# Reading a Predicted Interface, One Mutation at a Time

The most distinctive feature of this site was an arginine, a long, positively charged side chain that four different binder residues reached at once. It belongs to the target, a Ubiquitin-like protease family profile domain-containing protein from Trichomonas vaginalis, or one domain of it. The binder was a 72-residue minibinder built from helices. In this walk-through, structures and binding effects alike were computed, never measured.

Target sequence: MMNYKFVSPYVTQLFQRTPEENAIYLFEDFSFTKYDLIFFPISNLRTDHLCHWSLVVWCSGKKNRFLHFDSLKNRNIIPAKNFVQKIIHCLKIKSYSFKNMKGPIQDNTTDCGMYLMAIMDEIATTRKVSEEMKTKITPDYIKNFRTLLSQCIANYNTTLKGWECYREMLTN

Starting binder sequence: DRVLEQDVKDGGEADAEIAAFGLELLDSGETDRAVLERRAEEFIADMRRKFGDAAARKARKITSMVIDQINA

The predicted pose of the binder on its target:
């Protein structure tokens, strides 16, 4: 059984905007060793229409793997690398790698949040962090996913793993 | 509700609220330290009521950090 942690977008956003010497306070009482996969929604920190969200997944272990999924290809590769560098420096992680994954690609500029959530849901339900999801999470899949997500939020009763966390993290 | 209480046990809901408040301070445009500290004390008291002393201590630490960042 894998243990997952879904970090709030608010927490990652504040972490990204905080100088490195102080950023550790956001995670100082957080035991990262309890989790096999940690999901970090990250942003390019724009406040205009060019704002873009993507996902960093930390696969913990002897060698820590940081995997970046960006539905606009390389839009956030620099913010993602900076985020990972800050994490490894704050937590004094010595053995790590970074990979920009070939995941789902959106066909517009407005669905990055939906893609981010769909990628997290896919990893949580399949228990796999792989590029295979690229062929599954298509624009049509996202259209349907948006409908399903709206129904889950409206109904309160969710039997799908991970959905409850999404609601709480995104409505703050 | 029971869901909120479980999040309190995890500390995740409290962490999200603290971070949201920190972002709110950064985006507010306010630079007067006395005003910022007054807002922080109100927030810290609210966190203590909602989530307890541990959450309040973290809120104090994070808000102090953000206020120092604004005034740097």
């Amino acid at each position: 059984m894998m243990n997952y942690k879904f970090v709030s977008p608010y927490v990652t956003q504040l972490f990204q905007r905080t100088p490195e010497e102080n950023a550790i306070y956001l995670f100082e009482d957080f035991s990262f060793t309890k989790y096999d996969l940690i999901f970090f929604p990250i942003s390019n920190l724009r406040t205009d229409h060019l704002c873009h969200w993507s996902l960093v997944v930390w696969c913990s272990g002897k060698k820590n793997r940081f995997l970046h999924f960006d539905s606009l290809k390389n839009r956030n590769i620099i913010p993602a690398k900076n985020f990972v560098q800050k994490i490894i420096h704050c937590l004094k992680i010595k053995s790590y790698s970074f990979k920009n994954m070939k995941g789902p690609i959106q066909d517009n500029t407005t669905d990055c949040g939906m893609y981010l959530m769909a990628i997290m849901d896919e990893i949580a339900t399949t228990r796999k962090v792989s590029e295979e999801m690229k062929t599954k999470i298509t624009p049509d899949y996202i259209k349907n996913f948006r409908t399903l997500l709206s129904q889950c939020i409206a109904n309160y009763n969710t039997t799908l793993k991970g959905w409850e966390c999404y609601r709480e993290m995104l409505t703050n | 509700d029971r869901v909120l209480e479980q999040d309190v046990k995890d500390g995740g809901e409290a962490d999200a609220e603290i971070a949201a408040f920190g972002l709110e301070l950064l985006d507010s445009g306010e630079t007067d330290r006395a005003v910022l500290e007054r807002r922080a004390e109100e927030f810290i008291a609210d966190m203590r009521r909602k989530f307890g002393d541990a959450a309040a201590r973290k809120a104090r630490k994070i808000t102090s950090m953000v206020i120092d960042q604004i005034n740097a």

The arginine is the target's Arg17. In the starting design, binder Leu23 and Leu26 lay against it, binder Asp27 formed a salt bridge with it, and the side chain of binder Gln69 hydrogen-bonded to its backbone. Leu23 also touched the target's Tyr10, Gln13 and Leu14. On helix 4, binder Lys58 and Lys61 paired with the target's acidic Asp29 and Glu28, while binder Ile62 and Met65 covered its Tyr25. This design was the first baseline. Each trial below changed two binder residues.

## Trial 1: D27E and Q69Y

The mutations were D27E on helix 2 and Q69Y on helix 4. Together they were annotated as strongly affinity-lowering by prediction, so the baseline stayed. Glu27 kept the salt bridge with the target's Arg17, as expected of another acid. Tyr69 still touched the target's Pro19 but lost the hydrogen bond to Arg17's backbone. Binder Leu23 and Leu26 also let go of Arg17, and Lys58 lost its packing on Asp29. Weaker contact around Arg17 may explain the drop, though the pair can't be split.

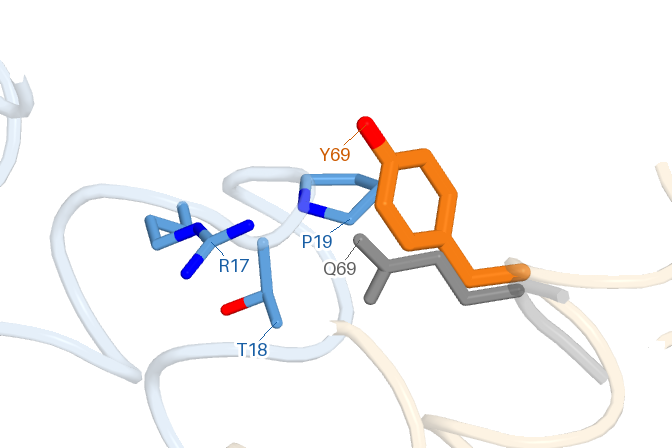
Close-up of Q69Y, with the old side chain in gray, the new one in orange and the target's Arg17, Thr18 and Pro19 in blue. Dashes in these pictures mark polar contacts in a single prediction; the text follows the consensus of the predictions, so the two can differ.

## Trial 2: I62F and Q69Y

I62F and Q69Y both fell on helix 4. The short version for the pair: likely much worse predicted binding, and the baseline was kept. Ile62 had rested on the target's Tyr25 and Leu26, and Gln69 had held Arg17's backbone and touched Pro19. The model could not place the variant reliably, so its new contacts are unknown. One possible reason is that two bulky aromatic rings were too large for the space their predecessors filled.

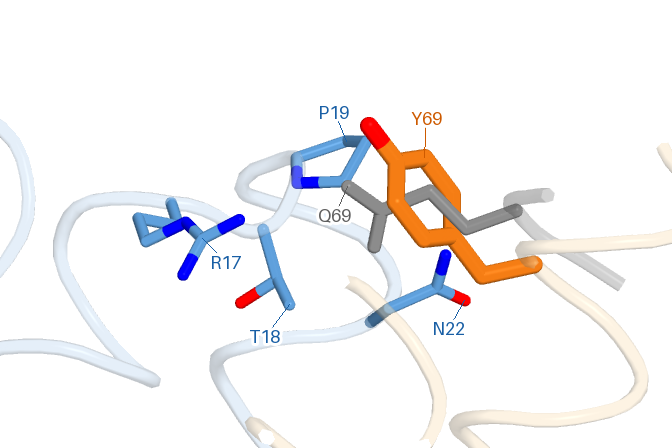
Close-up of Q69Y, with the target's Arg17, Thr18, Pro19 and Asn22.

## Trial 3: L23E and V66P

This trial combined L23E on helix 2 with V66P on helix 4. The double variant's predicted grip on the target was far looser than before, and the baseline did not change. Leu23 had lain against the target's Tyr10, Gln13, Leu14 and Arg17, whereas Val66 had only grazed Leu14. No trustworthy placement emerged for either new residue. A charge replacing a greasy side chain, or a proline interrupting a helix, could each be to blame.

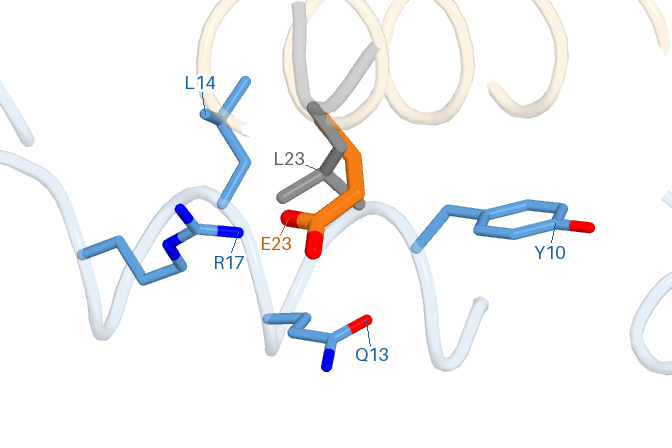
Close-up of L23E, the variant laid onto the earlier design's pose, with the target's Tyr10, Gln13, Leu14 and Arg17.

## Trial 4: D27W and Q69E

D27W and Q69E altered two residues that both met the target's Arg17. Assuming the binder acquired both, the complex was predicted to be far less stable, and the baseline stood. Asp27 had supplied the salt bridge and Gln69 the hydrogen bond to Arg17's backbone. The variant's contacts could not be modelled with confidence. Tryptophan carries no negative charge, so losing the partner for Arg17 is a plausible cause, but Q69E may have contributed.

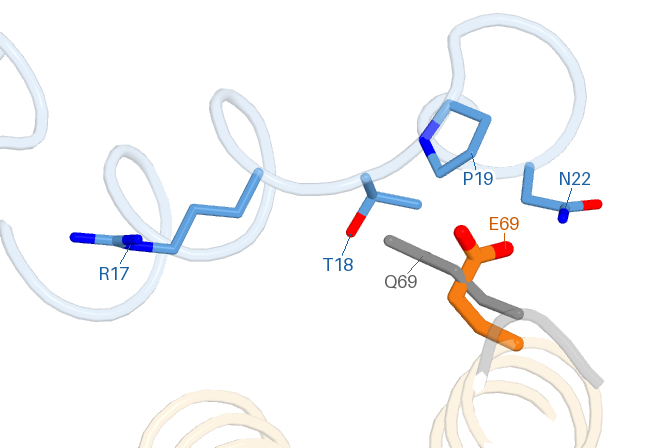
Close-up of Q69E, with the target's Arg17, Thr18, Pro19 and Asn22.

## Trial 5: A19V and D27E

Both mutations, A19V and D27E, sat on helix 2. The pair was annotated as strongly affinity-lowering by prediction, leaving the baseline in place. The small Ala19 had nestled against the target's Tyr10, Val11 and Leu14, and Asp27 had paired with Arg17. The modelled pose was too uncertain to show what replaced those contacts. Valine's extra bulk at a close-packed spot may have been the problem, though no trial tested it alone.

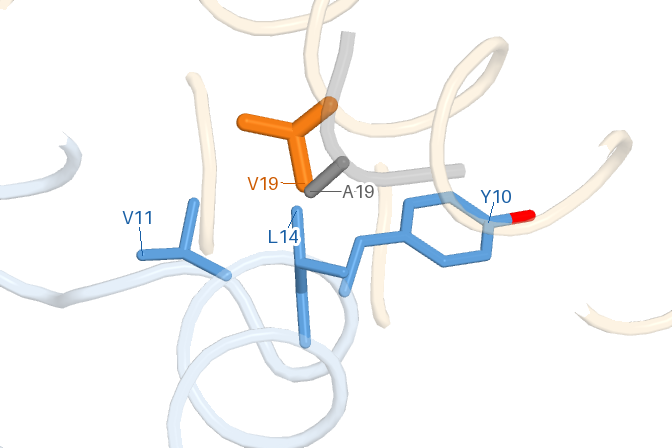
Close-up of A19V, with the target's Tyr10, Val11 and Leu14.

## Trial 6: L23R and D27K

L23R and D27K placed two positive charges on helix 2. In short, binding was likely to be much worse, by prediction, and the baseline held. Leu23 and Asp27 had both contacted the target's Arg17, one by packing and the other by a salt bridge. The new side chains had no dependable modelled position. Like charges repel, so adding lysine and arginine near Arg17 probably hurt.

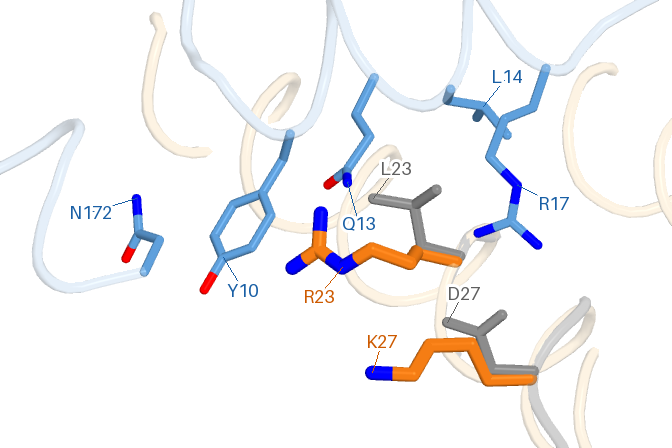
Close-up of L23R and D27K, the variant laid onto the earlier design's pose, with the target's Tyr10, Gln13, Leu14, Arg17 and Asn172.

## Trial 7: D1Q and D27E

D1Q changed the loop at the binder's start, and D27E returned on helix 2. The variant's predicted grip was about as tight as before, so the baseline was not replaced. Asp1 had made only slight contact with the target's Tyr156; Gln1 settled on Cys152. Glu27 kept its salt bridge with Arg17. Binder Leu4 gained contact with Tyr156 and Ala20 with Lys161, while Leu23 lost Arg17. These gains and losses may have roughly cancelled. The result also suggests that D27E need not be damaging in itself.

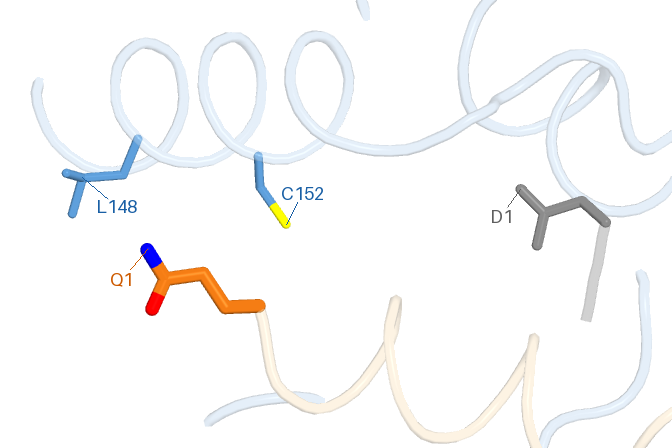
Close-up of D1Q, the old binder laid onto the new pose, with the target's Leu148 and Cys152.

## Trial 8: L23A and K58E

L23A shortened a side chain on helix 2, and K58E reversed a charge on helix 4. Assuming the binder acquired both, the complex was predicted to be far less stable, and the baseline remained. Leu23 had covered the target's Tyr10, Gln13, Leu14 and Arg17. Lys58 had bridged to Asp29 and hydrogen-bonded to the backbone of Leu26. The variant's placement was unreliable. A likely factor was the new glutamate, which would face Asp29 with the same charge, but the smaller Ala23 could matter as much.

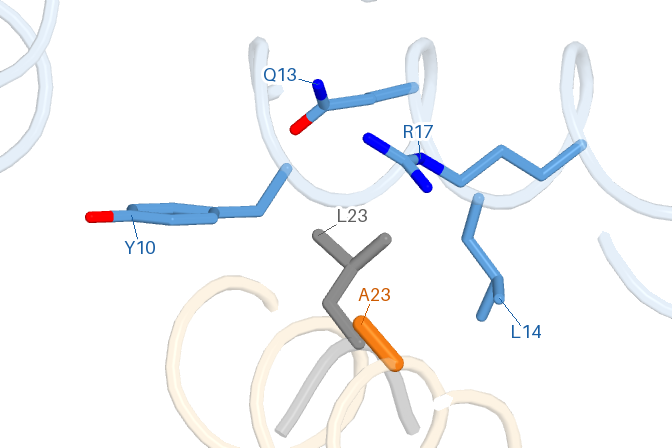
Close-up of L23A, with the target's Tyr10, Gln13, Leu14 and Arg17.

## Trial 9: E13S and L23F

E13S lay in a loop, and L23F was on helix 2. This pair was annotated as strongly affinity-lowering by prediction, and the baseline was retained. Glu13 had made no steady contact with the target, while Leu23 had touched Tyr10, Gln13, Leu14 and Arg17. Again, no confident contacts could be read for the variant. Phenylalanine is greasy too, so size or shape, rather than polarity, may have been at fault at position 23.

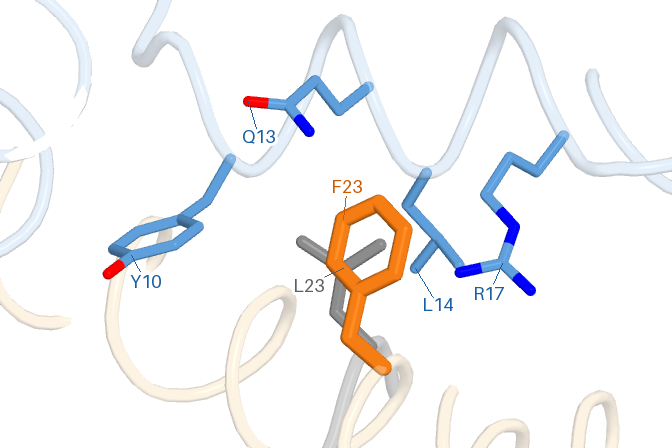
Close-up of L23F, with the target's Tyr10, Gln13, Leu14 and Arg17.

## Trial 10: M65Y and Q69H

M65Y and Q69H were neighbors on helix 4. The short version: likely no real change in predicted binding, and the baseline stayed as it was. Tyr65 kept Met65's packing on the target's Thr18, Asn22 and Tyr25 and added a hydrogen bond to Thr18. His69 still touched Pro19 but lost the hydrogen bond to Arg17's backbone. Elsewhere, binder Asp1 gained Cys152, Ala20 gained Lys161 and Lys58 gained Leu26. The new contacts may have paid for the lost one.

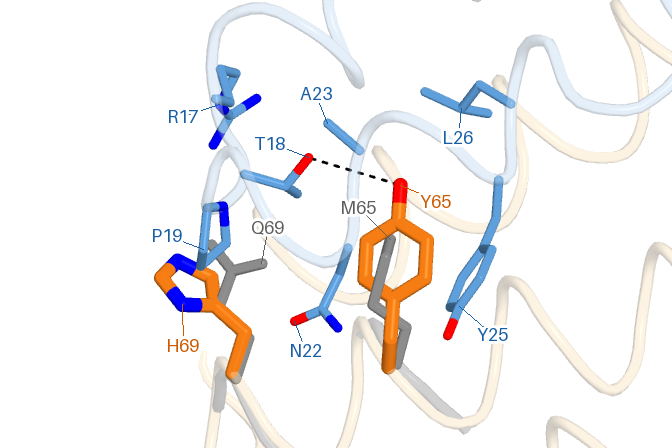
Close-up of M65Y and Q69H, with the target's Arg17, Thr18, Pro19, Asn22, Ala23, Tyr25 and Leu26.

## Trial 11: L4F and A16S

L4F was on helix 1 and A16S on helix 2. The double variant's predicted grip was tighter than before, and it became the new baseline. Neither Leu4 nor Phe4 made steady contact with the target. Ala16 had only skimmed Ser8, Tyr10 and Val11, whereas Ser16 formed a hydrogen bond to Ser8. That added polar contact is a reasonable explanation, although L4F's share is unknown.

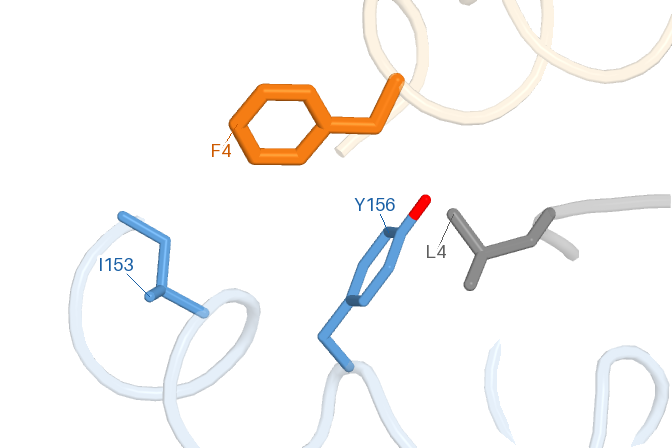
Close-up of L4F, the old binder laid onto the new pose, with the target's Ile153 and Tyr156.

## Trial 12: E5D and Q6R

E5D and Q6R were adjacent mutations on helix 1. Assuming the binder acquired both, the complex was predicted to be more stable, and this variant became the baseline. Glu5 had made no steady contact, but the shorter Asp5 packed on the target's Tyr156. Gln6 had touched the target's Phe6, and Arg6 gave that up without a steady replacement. The Tyr156 contact may have helped; the contacts don't otherwise explain the gain.

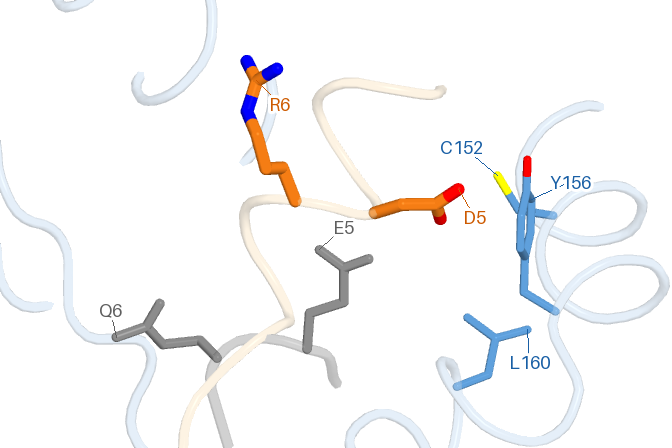
Close-up of Q6R and E5D, the old binder laid onto the new pose, with the target's Cys152, Tyr156 and Leu160.

## Trial 13: D27A and I62V

D27A removed a charge from helix 2, and I62V trimmed a side chain on helix 4. The pair was annotated as strongly affinity-lowering by prediction, so the baseline stayed. Ala27 made no steady contact where Asp27 had bridged to the target's Arg17. Val62 kept Leu26 but lost Tyr25. The whole pose shifted: binder Leu23 and Leu26 left Arg17, and Lys61 left Tyr25. Loss of the charge pairing probably contributed, but I62V changed at the same time.

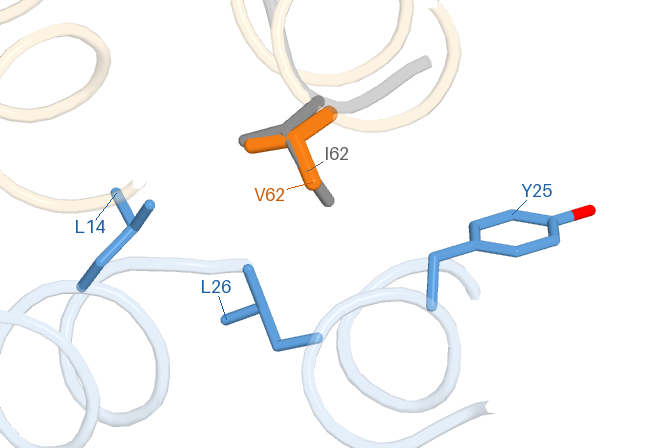
Close-up of I62V, with the target's Leu14, Tyr25 and Leu26.

## Trial 14: F4M and I62Q

F4M was on helix 1 and I62Q on helix 4. In short, binding was likely to be worse, by prediction, and the baseline was kept. By this stage Phe4 packed on the target's Met117, Asp121 and Trp163; Met4 held none of them steadily. Gln62 kept Leu26 but not Tyr25, and binder Lys58 lost its hydrogen bond to Leu26's backbone. Binder Asp15 also moved away from the like-charged Asp29, which should have been a small relief. The lost packing may have outweighed it.

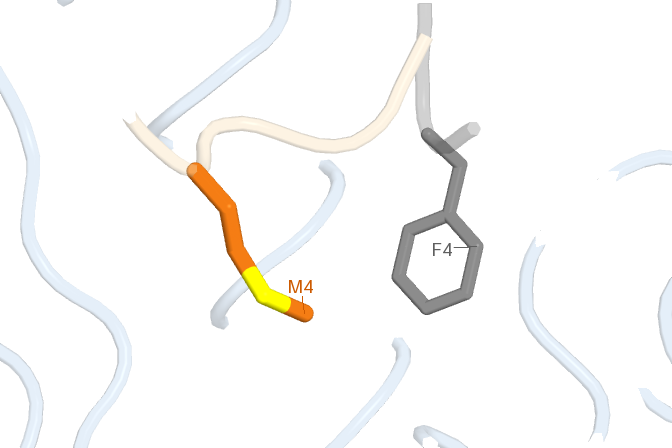
Close-up of F4M, the old binder laid onto the new pose, with no target residue close enough to be drawn.

## Trial 15: D5E and S16A

D5E and S16A restored the starting residues at two positions. The variant's predicted grip was looser than before, and the baseline held. Glu5 still packed on the target's Tyr156, as Asp5 had. Ala16 could not keep Ser16's hydrogen bond to Ser8, and packed on Lys161 instead. Losing that hydrogen bond is the clearer explanation, though D5E may have added to the cost.

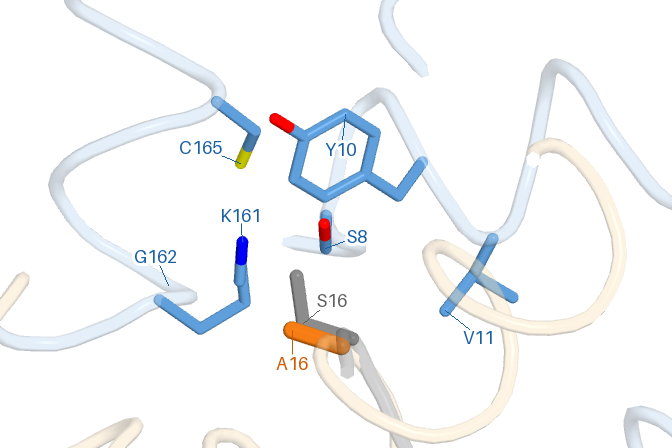
Close-up of S16A, with the target's Ser8, Tyr10, Val11, Lys161, Gly162 and Cys165.

## Trial 16: F4T and D7F

F4T and D7F moved an aromatic ring from position 4 to position 7 on helix 1. Assuming the binder acquired both, the complex was predicted to be far more stable, and this variant became the baseline. Thr4 kept Trp163 and gained Cys152, giving up Met117 and Asp121. Asp7 had touched only the target's Phe6; Phe7 packed on Phe6, Met117, Met120, Asp121 and Trp163. Binder Val3 also gained Asp121, Asp5 a hydrogen bond to Tyr156, and Arg6 one to Tyr4's backbone. A greasy ring suits this largely nonpolar patch, which may account for much of the gain.

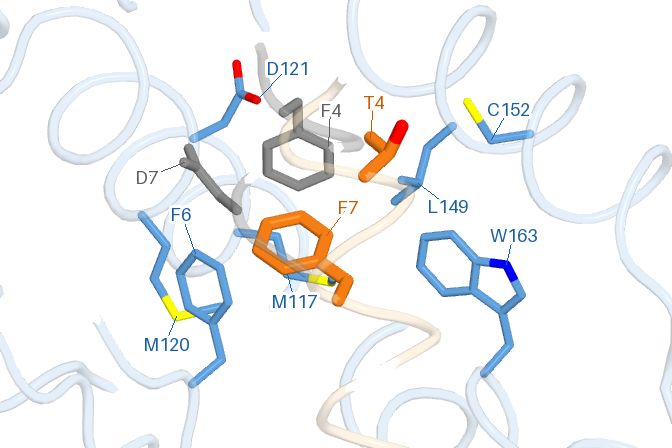
Close-up of D7F and F4T, the old binder laid onto the new pose, with the target's Phe6, Met117, Met120, Asp121, Leu149, Cys152 and Trp163.

## The final design

The variant from Trial 16 was the overall best, predicted to bind far better than the starting design. It carried five mutations: L4T, E5D, Q6R, D7F and A16S.

Final binder sequence: DRVTDRFVKDGGEADSEIAAFGLELLDSGETDRAVLERRAEEFIADMRRKFGDAAARKARKITSMVIDQINA

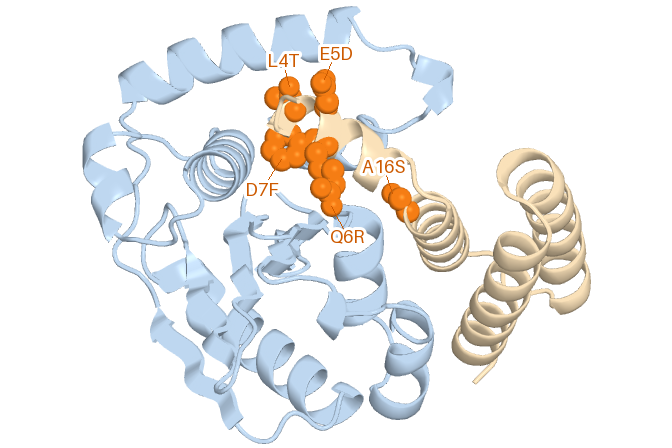
The whole final complex, with the target in pale blue, the binder in pale orange and the side chains that differ from the start as orange spheres.

## What this target wants from a binder

The predictions favor a binder that holds two areas at once. Around the target's Arg17, they favor leucine at binder position 23: glutamate, arginine, alanine and phenylalanine all fared far worse there, though always alongside a second mutation. Position 27 wants an acid. Aspartate is the safer choice; glutamate kept the salt bridge whenever its contacts could be read, and was tolerated once, while tryptophan, lysine and alanine appeared only in much weaker pairs. Position 19 seems to want a small residue, on the evidence of one paired trial.

On helix 4, the predictions favor lysines at 58 and 61 facing the target's Asp29 and Glu28, and isoleucine at 62 against Tyr25 and Leu26. Only 58 and 62 were tested, never alone. Glutamine at 69 is a sound default, but its hydrogen bond was not indispensable, since histidine was tolerated beside M65Y.

The second area is where helix 1 meets the target's Phe6, Met117, Met120 and Trp163. Here the predictions favor an aromatic ring at position 7 with a small threonine at 4, a combination tested only as a pair. Aspartate at 5 and serine at 16 were in pairs that gained when they were introduced and lost when they were reversed.

What to avoid is positive charge near Arg17, negative charge near Asp29, and changes in size at the tightly packed helix 2 positions. Because every trial joined two mutations, single changes would be the natural way to find out which residue matters most.